Nanobody variants against a bacterial ketosteroid isomerase-like protein

The target is a bacterial ketosteroid isomerase-like protein: MPERSRVDAFVATVVSGDHVKAITDFYHENASMQEPGKEPRRGRDLLENHEQNTLDRLERMYTHPARAVLIDGDNVVIQWVFDATAKDGVTRRLEELALQRWQGDRIIEERFFYDTASAWTVVQP

The starting nanobody, numbered sequentially rather than by an antibody scheme, is: QLQLVESGGGLVQAGGSMRLSCAASRNTENYVMGWHRQAPGKQRELVAKITYTRTDYADSVKGRFTISRDNTKNTVYLQMNSLKVEDTAVYYCAAEEVISDDSYWGQGTQVTVSS

The two are predicted to dock like this:
Amino acid sequence: MPERSRVDAFVATVVSGDHVKAITDFYHENASMQEPGKEPRRGRDLLENHEQNTLDRLERMYTHPARAVLIDGDNVVIQWVFDATAKDGVTRRLEELALQRWQGDRIIEERFFYDTASAWTVVQP
Amino acid sequence: QLQLVESGGGLVQAGGSMRLSCAASRNTENYVMGWHRQAPGKQRELVAKITYTRTDYADSVKGRFTISRDNTKNTVYLQMNSLKVEDTAVYYCAAEEVISDDSYWGQGTQVTVSS
Repeated sequence: MPERSRVDAFVATVVSGDHVKAITDFYHENASMQEPGKEPRRGRDLLENHEQNTLDRLERMYTHPARAVLIDGDNVVIQWVFDATAKDGVTRRLEELALQRWQGDRIIEERFFYDTASAWTVVQP
Repeated sequence: QLQLVESGGGLVQAGGSMRLSCAASRNTENYVMGWHRQAPGKQRELVAKITYTRTDYADSVKGRFTISRDNTKNTVYLQMNSLKVEDTAVYYCAAEEVISDDSYWGQGTQVTVSS
């Protein structure tokens, strides 16, 4: 199971905006991420590239401080809130839960949970 | 998964008008919605797109086609006026997520313009 300090370091990396670095430093080579209703993406290289492509479509991403971080054995649950500003200048917000299974000090499997009908809701300036 | 269903295609005489509809399975505000077309033997081309803030058109359809959106019905429209034989194609509705790189496509609707 992961040390609390290791999980806290992961959270700090994401909150600082270093999203791709978080994948590089905290995910296993064969790790997977799964969005609601979609097939999982597998392999750290694919996860890094996908994350970078998402960031490249944005003017900025702001990660709020984690609303909750729960650790039980190898399982970690994080409540995230992201504000993404696209190239059209519009800021949109996603609130989600990330359910992670850790293997040692790295994430091997992650599933995201959010209401897809209300994901990325426009946030007024 | 976002699902898109086109309707409104068919046969029309040159100079006529036709309106295509694209019903989405959920709200489209978080997508770049668009119409593309593909004539036989040709590459698929963008016809029109609509975002939260703007619309854009291919040069070949400017002034004749209008894209619009009704968010209460989760529906995007393409009003096609002054149709030409060259507008004959299968027309596809497409959605691209604004934040991610995912895209979704309808199965297409045939538009045939006869002289």

All structures and effects described here are computed predictions, and none has been measured in the laboratory.

The first candidate carries E29D in the nanobody's CDR1, and the mutation is predicted to boost binding. Glu29 only grazes the target's Arg92, whereas Asp29 forms a hydrogen bond to it through its own backbone. The charge is unchanged, so the shorter side chain may simply let the loop settle better against the target. E29D becomes part of the parent sequence, the running best on which each new candidate is built and against which it is judged.

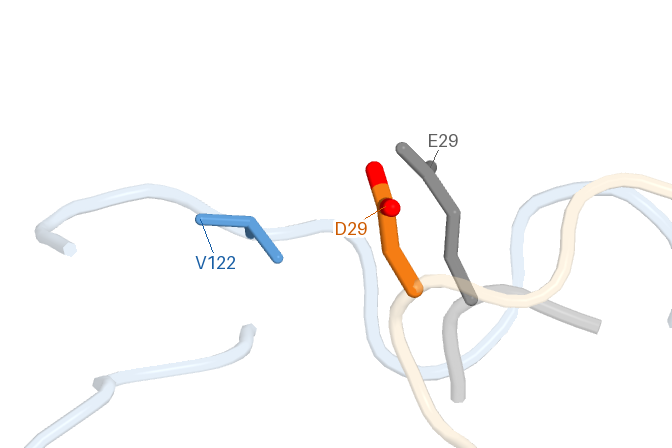
E29D is shown near the target's Val122, with the old side chain in gray, the new one in orange and the target in blue. Throughout, dashed lines are the polar contacts of just the one model drawn; the text counts only contacts that most of the models share.

For Y52G, in CDR2, the predicted effect is negative. The binder's Tyr52 lays its ring against the target's Val90 and Val122, both nonpolar strand residues. With glycine there, the nanobody cannot be placed reliably on the target, which suggests that this hydrophobic contact helps to seat it. Tyr52 stays.

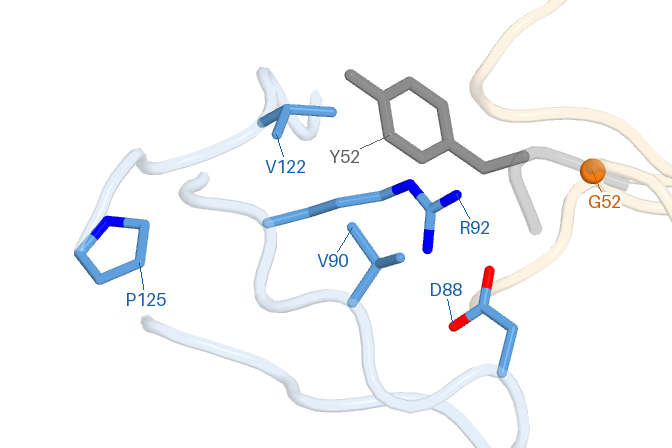
Y52G is shown with the target's Asp88, Val90, Arg92, Val122 and Pro125.

R26F, in CDR1, leaves predicted binding about the same. Both side chains rest on the target's loop residue Ala117, but phenylalanine cannot make arginine's hydrogen bond to the backbone of neighboring Thr116. Elsewhere, the binder's Leu2 meets Thr116, its Asn27 and Asp29 gain hydrogen bonds to the target backbone at Ala117 and Val122, and its Asn30 loses one at Ala119. These changes may roughly cancel, and the parent sequence keeps Arg26.

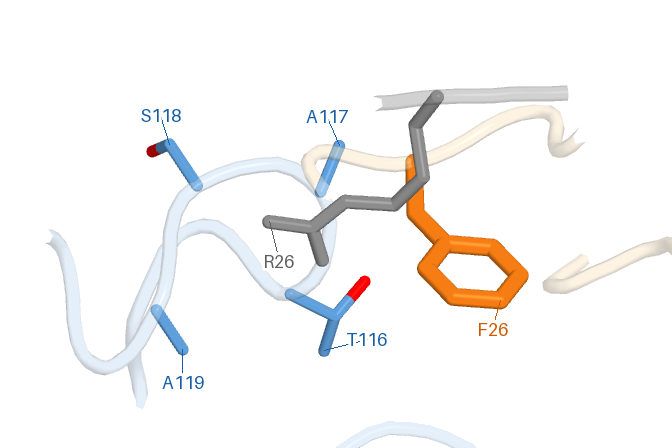
R26F is shown beside the target's Thr116, Ala117, Ser118 and Ala119.

The CDR2 mutation T51D has a positive predicted effect. Thr51 makes no lasting contact with the target, while Asp51 lies near the target's loop residue Asp88. Neighboring negative charges would ordinarily repel, so the contacts do not explain the gain. T51D joins E29D in the parent sequence.

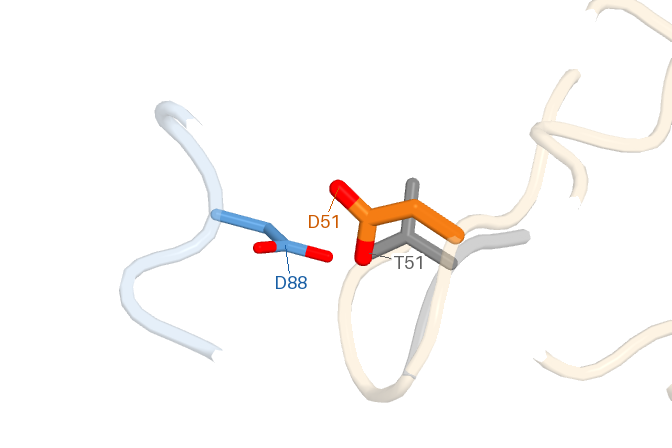
T51D is shown with the target's Asp88.

Enlarging the CDR2 aromatic ring with Y52W is predicted to diminish binding. In the parent sequence, Tyr52 touches the target's Val90, Val122 and Pro125. Tryptophan keeps the valines but misses the proline, and a hydrogen bond gained between the binder's Arg26 and the target's Thr116 does not make up the difference. Taken with the glycine result, this suggests a patch that fits tyrosine's size and shape, and Tyr52 is retained.

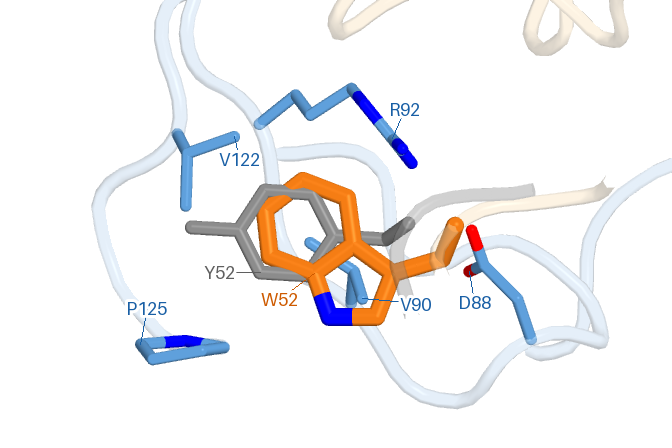
Y52W is shown among the target's Asp88, Val90, Arg92, Val122 and Pro125.

With V98Y, in CDR3, the predicted effect is strongly negative. Val98 sits against the target's Arg92. Tyrosine keeps that contact and extends to the target's Ala86 and Asp88, hydrogen bonding to the latter. Although CDR1 also picks up contacts, the binder's Glu96 loses a salt bridge to the target's Arg57, its Asn30 loses a hydrogen bond to the Ala119 backbone, and its Asp51 is no longer near Asp88. The bulky ring probably fits only by shifting the rest of the interface, and Val98 remains.

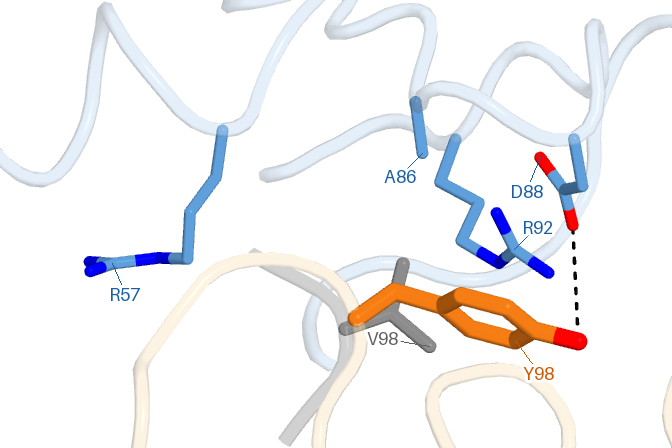
V98Y is shown with the target's Arg57, Ala86, Asp88 and Arg92.

R54Y, in CDR2, is predicted to diminish binding sharply. Arg54 only brushes the target's Lys87 and Asp88, yet the tyrosine candidate has no dependable bound structure. Such light contact does not account for so large a loss, though arginine's positive charge might ease the approach of the binder's Asp51 to Asp88. The mutation is dropped.

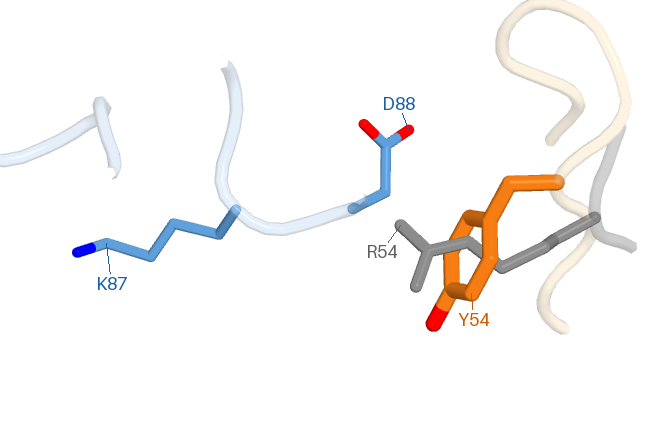
R54Y is shown next to the target's Lys87 and Asp88.

The candidate with D102W, in CDR3, shows a large negative predicted effect. Asp102 forms a salt bridge with Lys38 in a target loop. Tryptophan replaces the charge with a large neutral ring, and the position of the nanobody becomes uncertain. The charge pair probably helps to anchor CDR3, although the added bulk could also contribute. Asp102 is kept.

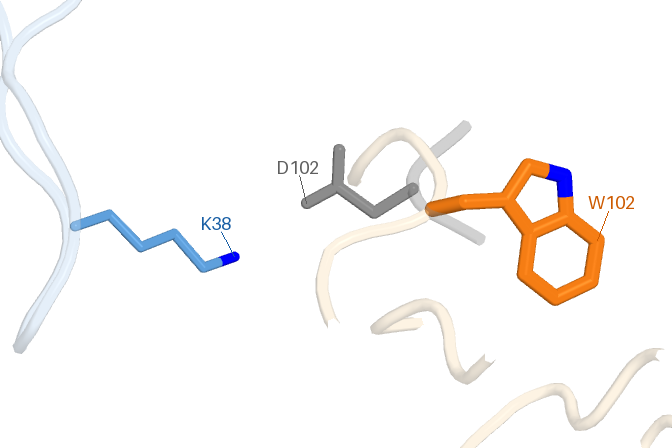
D102W is shown with the target's Lys38.

S100G, also in CDR3, is predicted to boost binding substantially. Serine and glycine make the same hydrogen bond from their backbone to Arg57, in a target helix, so the differences lie elsewhere. The binder's Asp29 now nestles against the target's Thr121 and Val122 and hydrogen bonds to the Val122 backbone. In exchange, the binder gives up Asn30's hydrogen bond to Ala119, Tyr52's contact with Pro125 and Glu96's salt bridge to Arg57. Glycine permits backbone angles that serine disfavors, which may let the nanobody sit with less strain. S100G is carried forward with E29D and T51D.

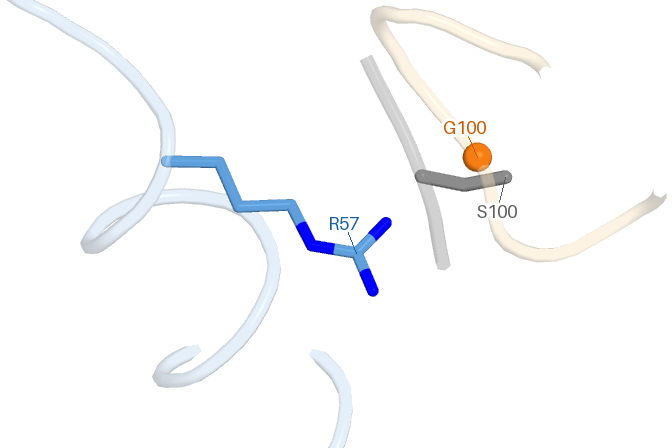
S100G is shown beside the target's Arg57.

At the adjacent position, I99E is predicted to diminish binding greatly. The binder's Ile99 fits against the target's Leu58, Arg92 and Trp120, and no trustworthy complex emerges with glutamate in its place. Despite the positive charge of Arg92, the site appears to call for a nonpolar side chain, as a carboxylate would be costly to strip of water beside leucine and tryptophan. The parent sequence retains Ile99.

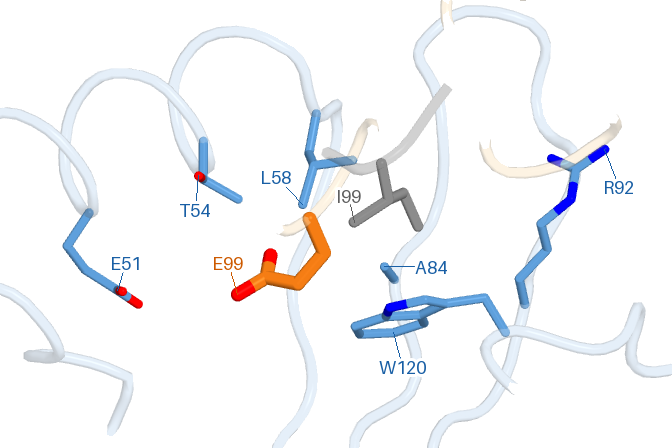
I99E is shown among the target's Glu51, Thr54, Leu58, Ala84, Arg92 and Trp120.

Reversing a CDR2 charge with D51R has a negative predicted effect. Arg51 lies against the target's Asp88, seemingly a better match than aspartate, while the binder's Ile99 loses touch with the target's Leu58. Local charge pairing explains neither this result nor aspartate's advantage over threonine, though the long arginine may disturb the fit of CDR3. Asp51 stays.

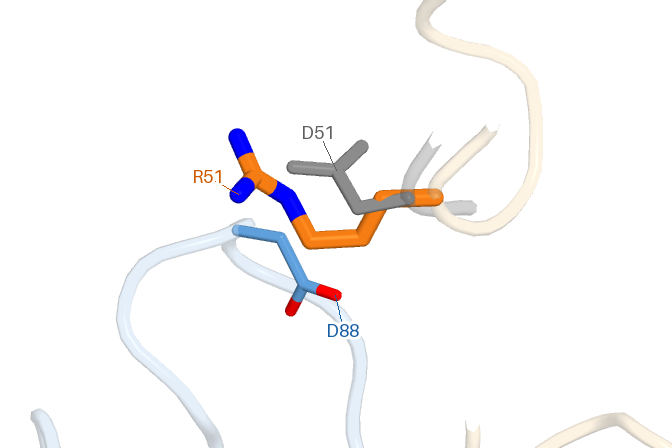
D51R is shown next to the target's Asp88.

For N30T, in CDR1, the predicted effect is negative and large. Asn30 contacts the target's Arg92 and Trp120, but threonine reaches only Trp120. The binder's Asp29 also loses its contact with Thr121 and its hydrogen bond to Val122, and its Ile99 parts from Leu58, although its Tyr52 regains Pro125. Threonine branches close to the backbone and may distort a loop that asparagine fits well. The mutation is not adopted.

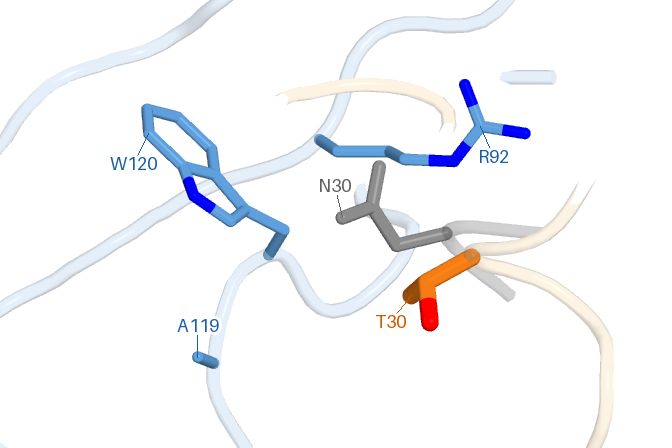
N30T is shown with the target's Arg92, Ala119 and Trp120.

D29Y is predicted to diminish binding. Tyrosine preserves the hydrogen bond from the binder backbone to the target's Arg92 and still touches the target's Val122, but it loses aspartate's contact with Thr121 and its bond to the Val122 backbone. A new hydrogen bond from the binder's Asn27 to the backbone of the target's Ala117 does not compensate. Since aspartate also outranks glutamate, a short polar side chain seems best suited to this strand, and Asp29 remains.

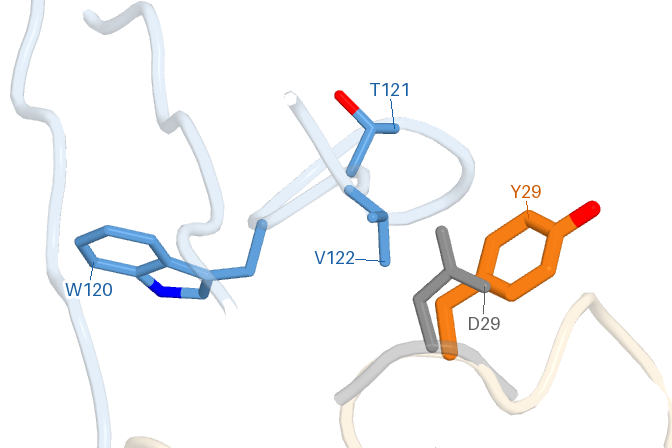
D29Y is shown alongside the target's Trp120, Thr121 and Val122.

Back in CDR3, V98E has a negative predicted effect. Glutamate maintains valine's contact with the target's Arg92 but brings its negative charge near the target's Asp88. Repulsion may contribute, and because glutamate and tyrosine both reach toward Asp88 and both fall short, the position seems to suit a compact nonpolar residue. The parent sequence is unchanged.

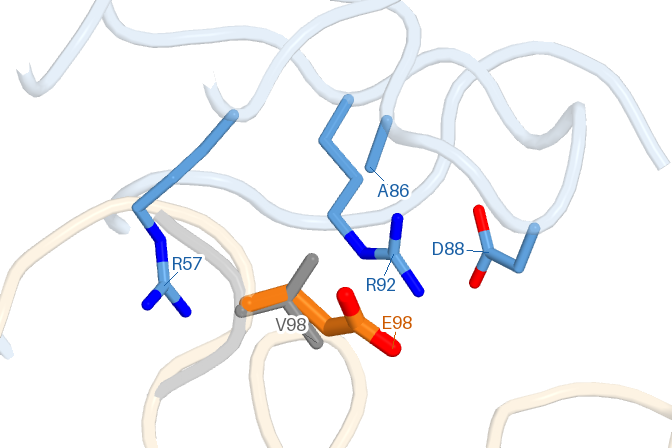
V98E is shown with the target's Arg57, Ala86, Asp88 and Arg92.

The CDR1 mutation N30L is predicted to diminish binding severely. Asn30 lies against the target's Arg92 and Trp120, whereas the leucine candidate yields no well-defined complex. Leucine is close to asparagine in size but lacks its flat, polar amide. Threonine lacks it too, so that group may be what fits here, and Asn30 is kept.

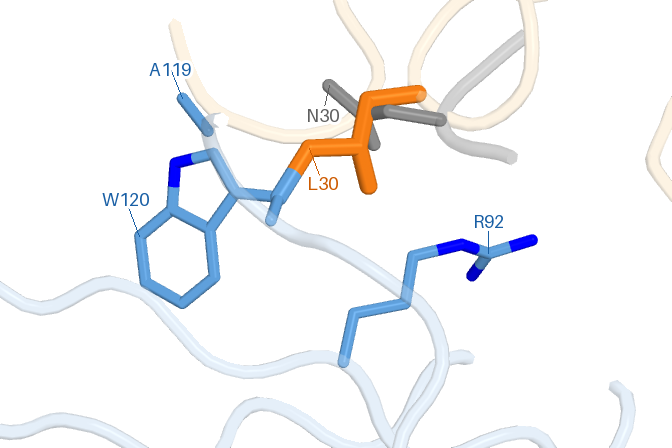
N30L is shown near the target's Arg92, Ala119 and Trp120.

With R26Q, the predicted effect is essentially neutral. In the current parent sequence, Arg26 rests on the target's Ala117. Glutamine does likewise and adds a hydrogen bond to the backbone of the target's Thr116, with no evident benefit. As with phenylalanine, the positive charge appears dispensable, but Arg26 stays in the absence of a gain.

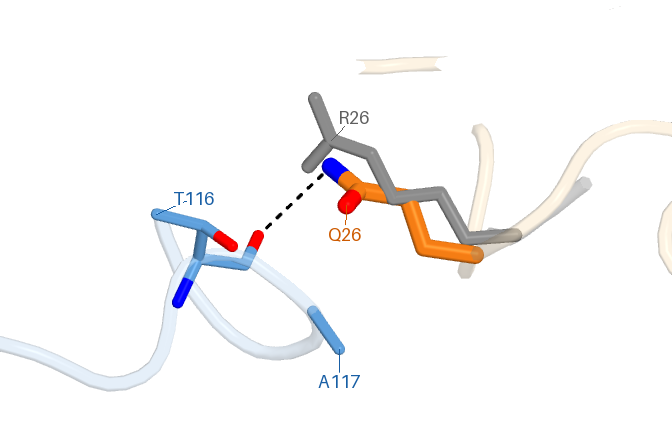
R26Q is shown beside the target's Thr116 and Ala117.

At the same position, R26E is predicted to diminish binding. Glutamate trades the contact with the target's Ala117 for a contact and hydrogen bond with Thr116. Farther away, the binder's Asp51 and Ile99 separate from the target's Asp88 and Leu58, respectively. Arginine, phenylalanine and glutamine all keep Ala117, so the acid may draw the nanobody into a less favorable position. R26E is set aside.

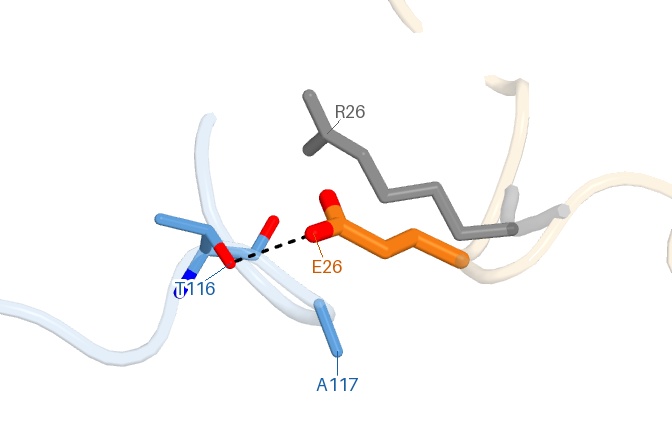
R26E is shown with the target's Thr116 and Ala117.

The best candidate overall is E29D+T51D+S100G, which has a confidently modelled interface and is predicted to bind far better than the starting nanobody. Its sequence is: QLQLVESGGGLVQAGGSMRLSCAASRNTDNYVMGWHRQAPGKQRELVAKIDYTRTDYADSVKGRFTISRDNTKNTVYLQMNSLKVEDTAVYYCAAEEVIGDDSYWGQGTQVTVSS

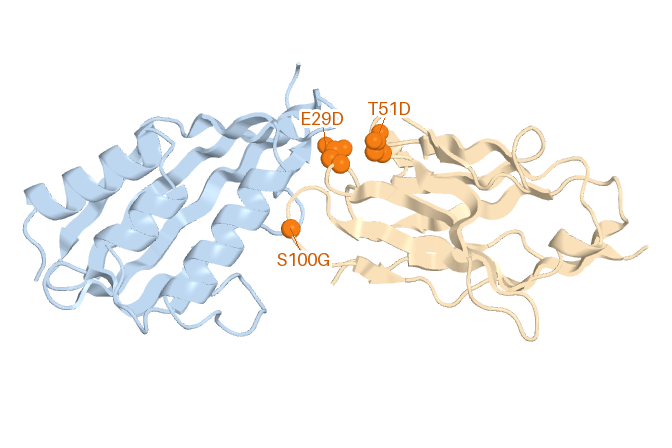
The whole final complex is shown with the target in pale blue, the nanobody in pale orange and the side chains changed by E29D+T51D+S100G as orange spheres.

The predictions favor a binder that covers the target's strand residues Val90, Arg92 and Trp120 through Val122 with closely fitting side chains. On the nanobody, that means compact Val98 against Arg92, hydrophobic Ile99 against Leu58, Arg92 and Trp120, and the ring of Tyr52 across Val90 and Val122. In CDR1 they favor short polar residues, with Asp29 along Thr121 and Val122 and Asn30 against Arg92 and Trp120.

Around this core, the favored CDR3 has a flexible Gly100 and acidic side chains facing the target's basic ones. Asp102 pairs with Lys38, and Asp101, which no candidate alters, pairs with Arg57 and hydrogen bonds to the target's His50. In CDR2 the predictions prefer Asp51 and Arg54, for reasons the contacts leave unclear. Binder position 26 accepts arginine, phenylalanine or glutamine.

The predictions argue against glutamate at binder positions 26, 98 and 99, against larger side chains at 29, 52 and 98, and against giving up the Tyr52 ring, the Asn30 amide or the Asp102 charge. On this target, an added contact or an attractive charge pair does not by itself improve predicted binding, and each needs to be weighed against what shifts in the rest of the interface.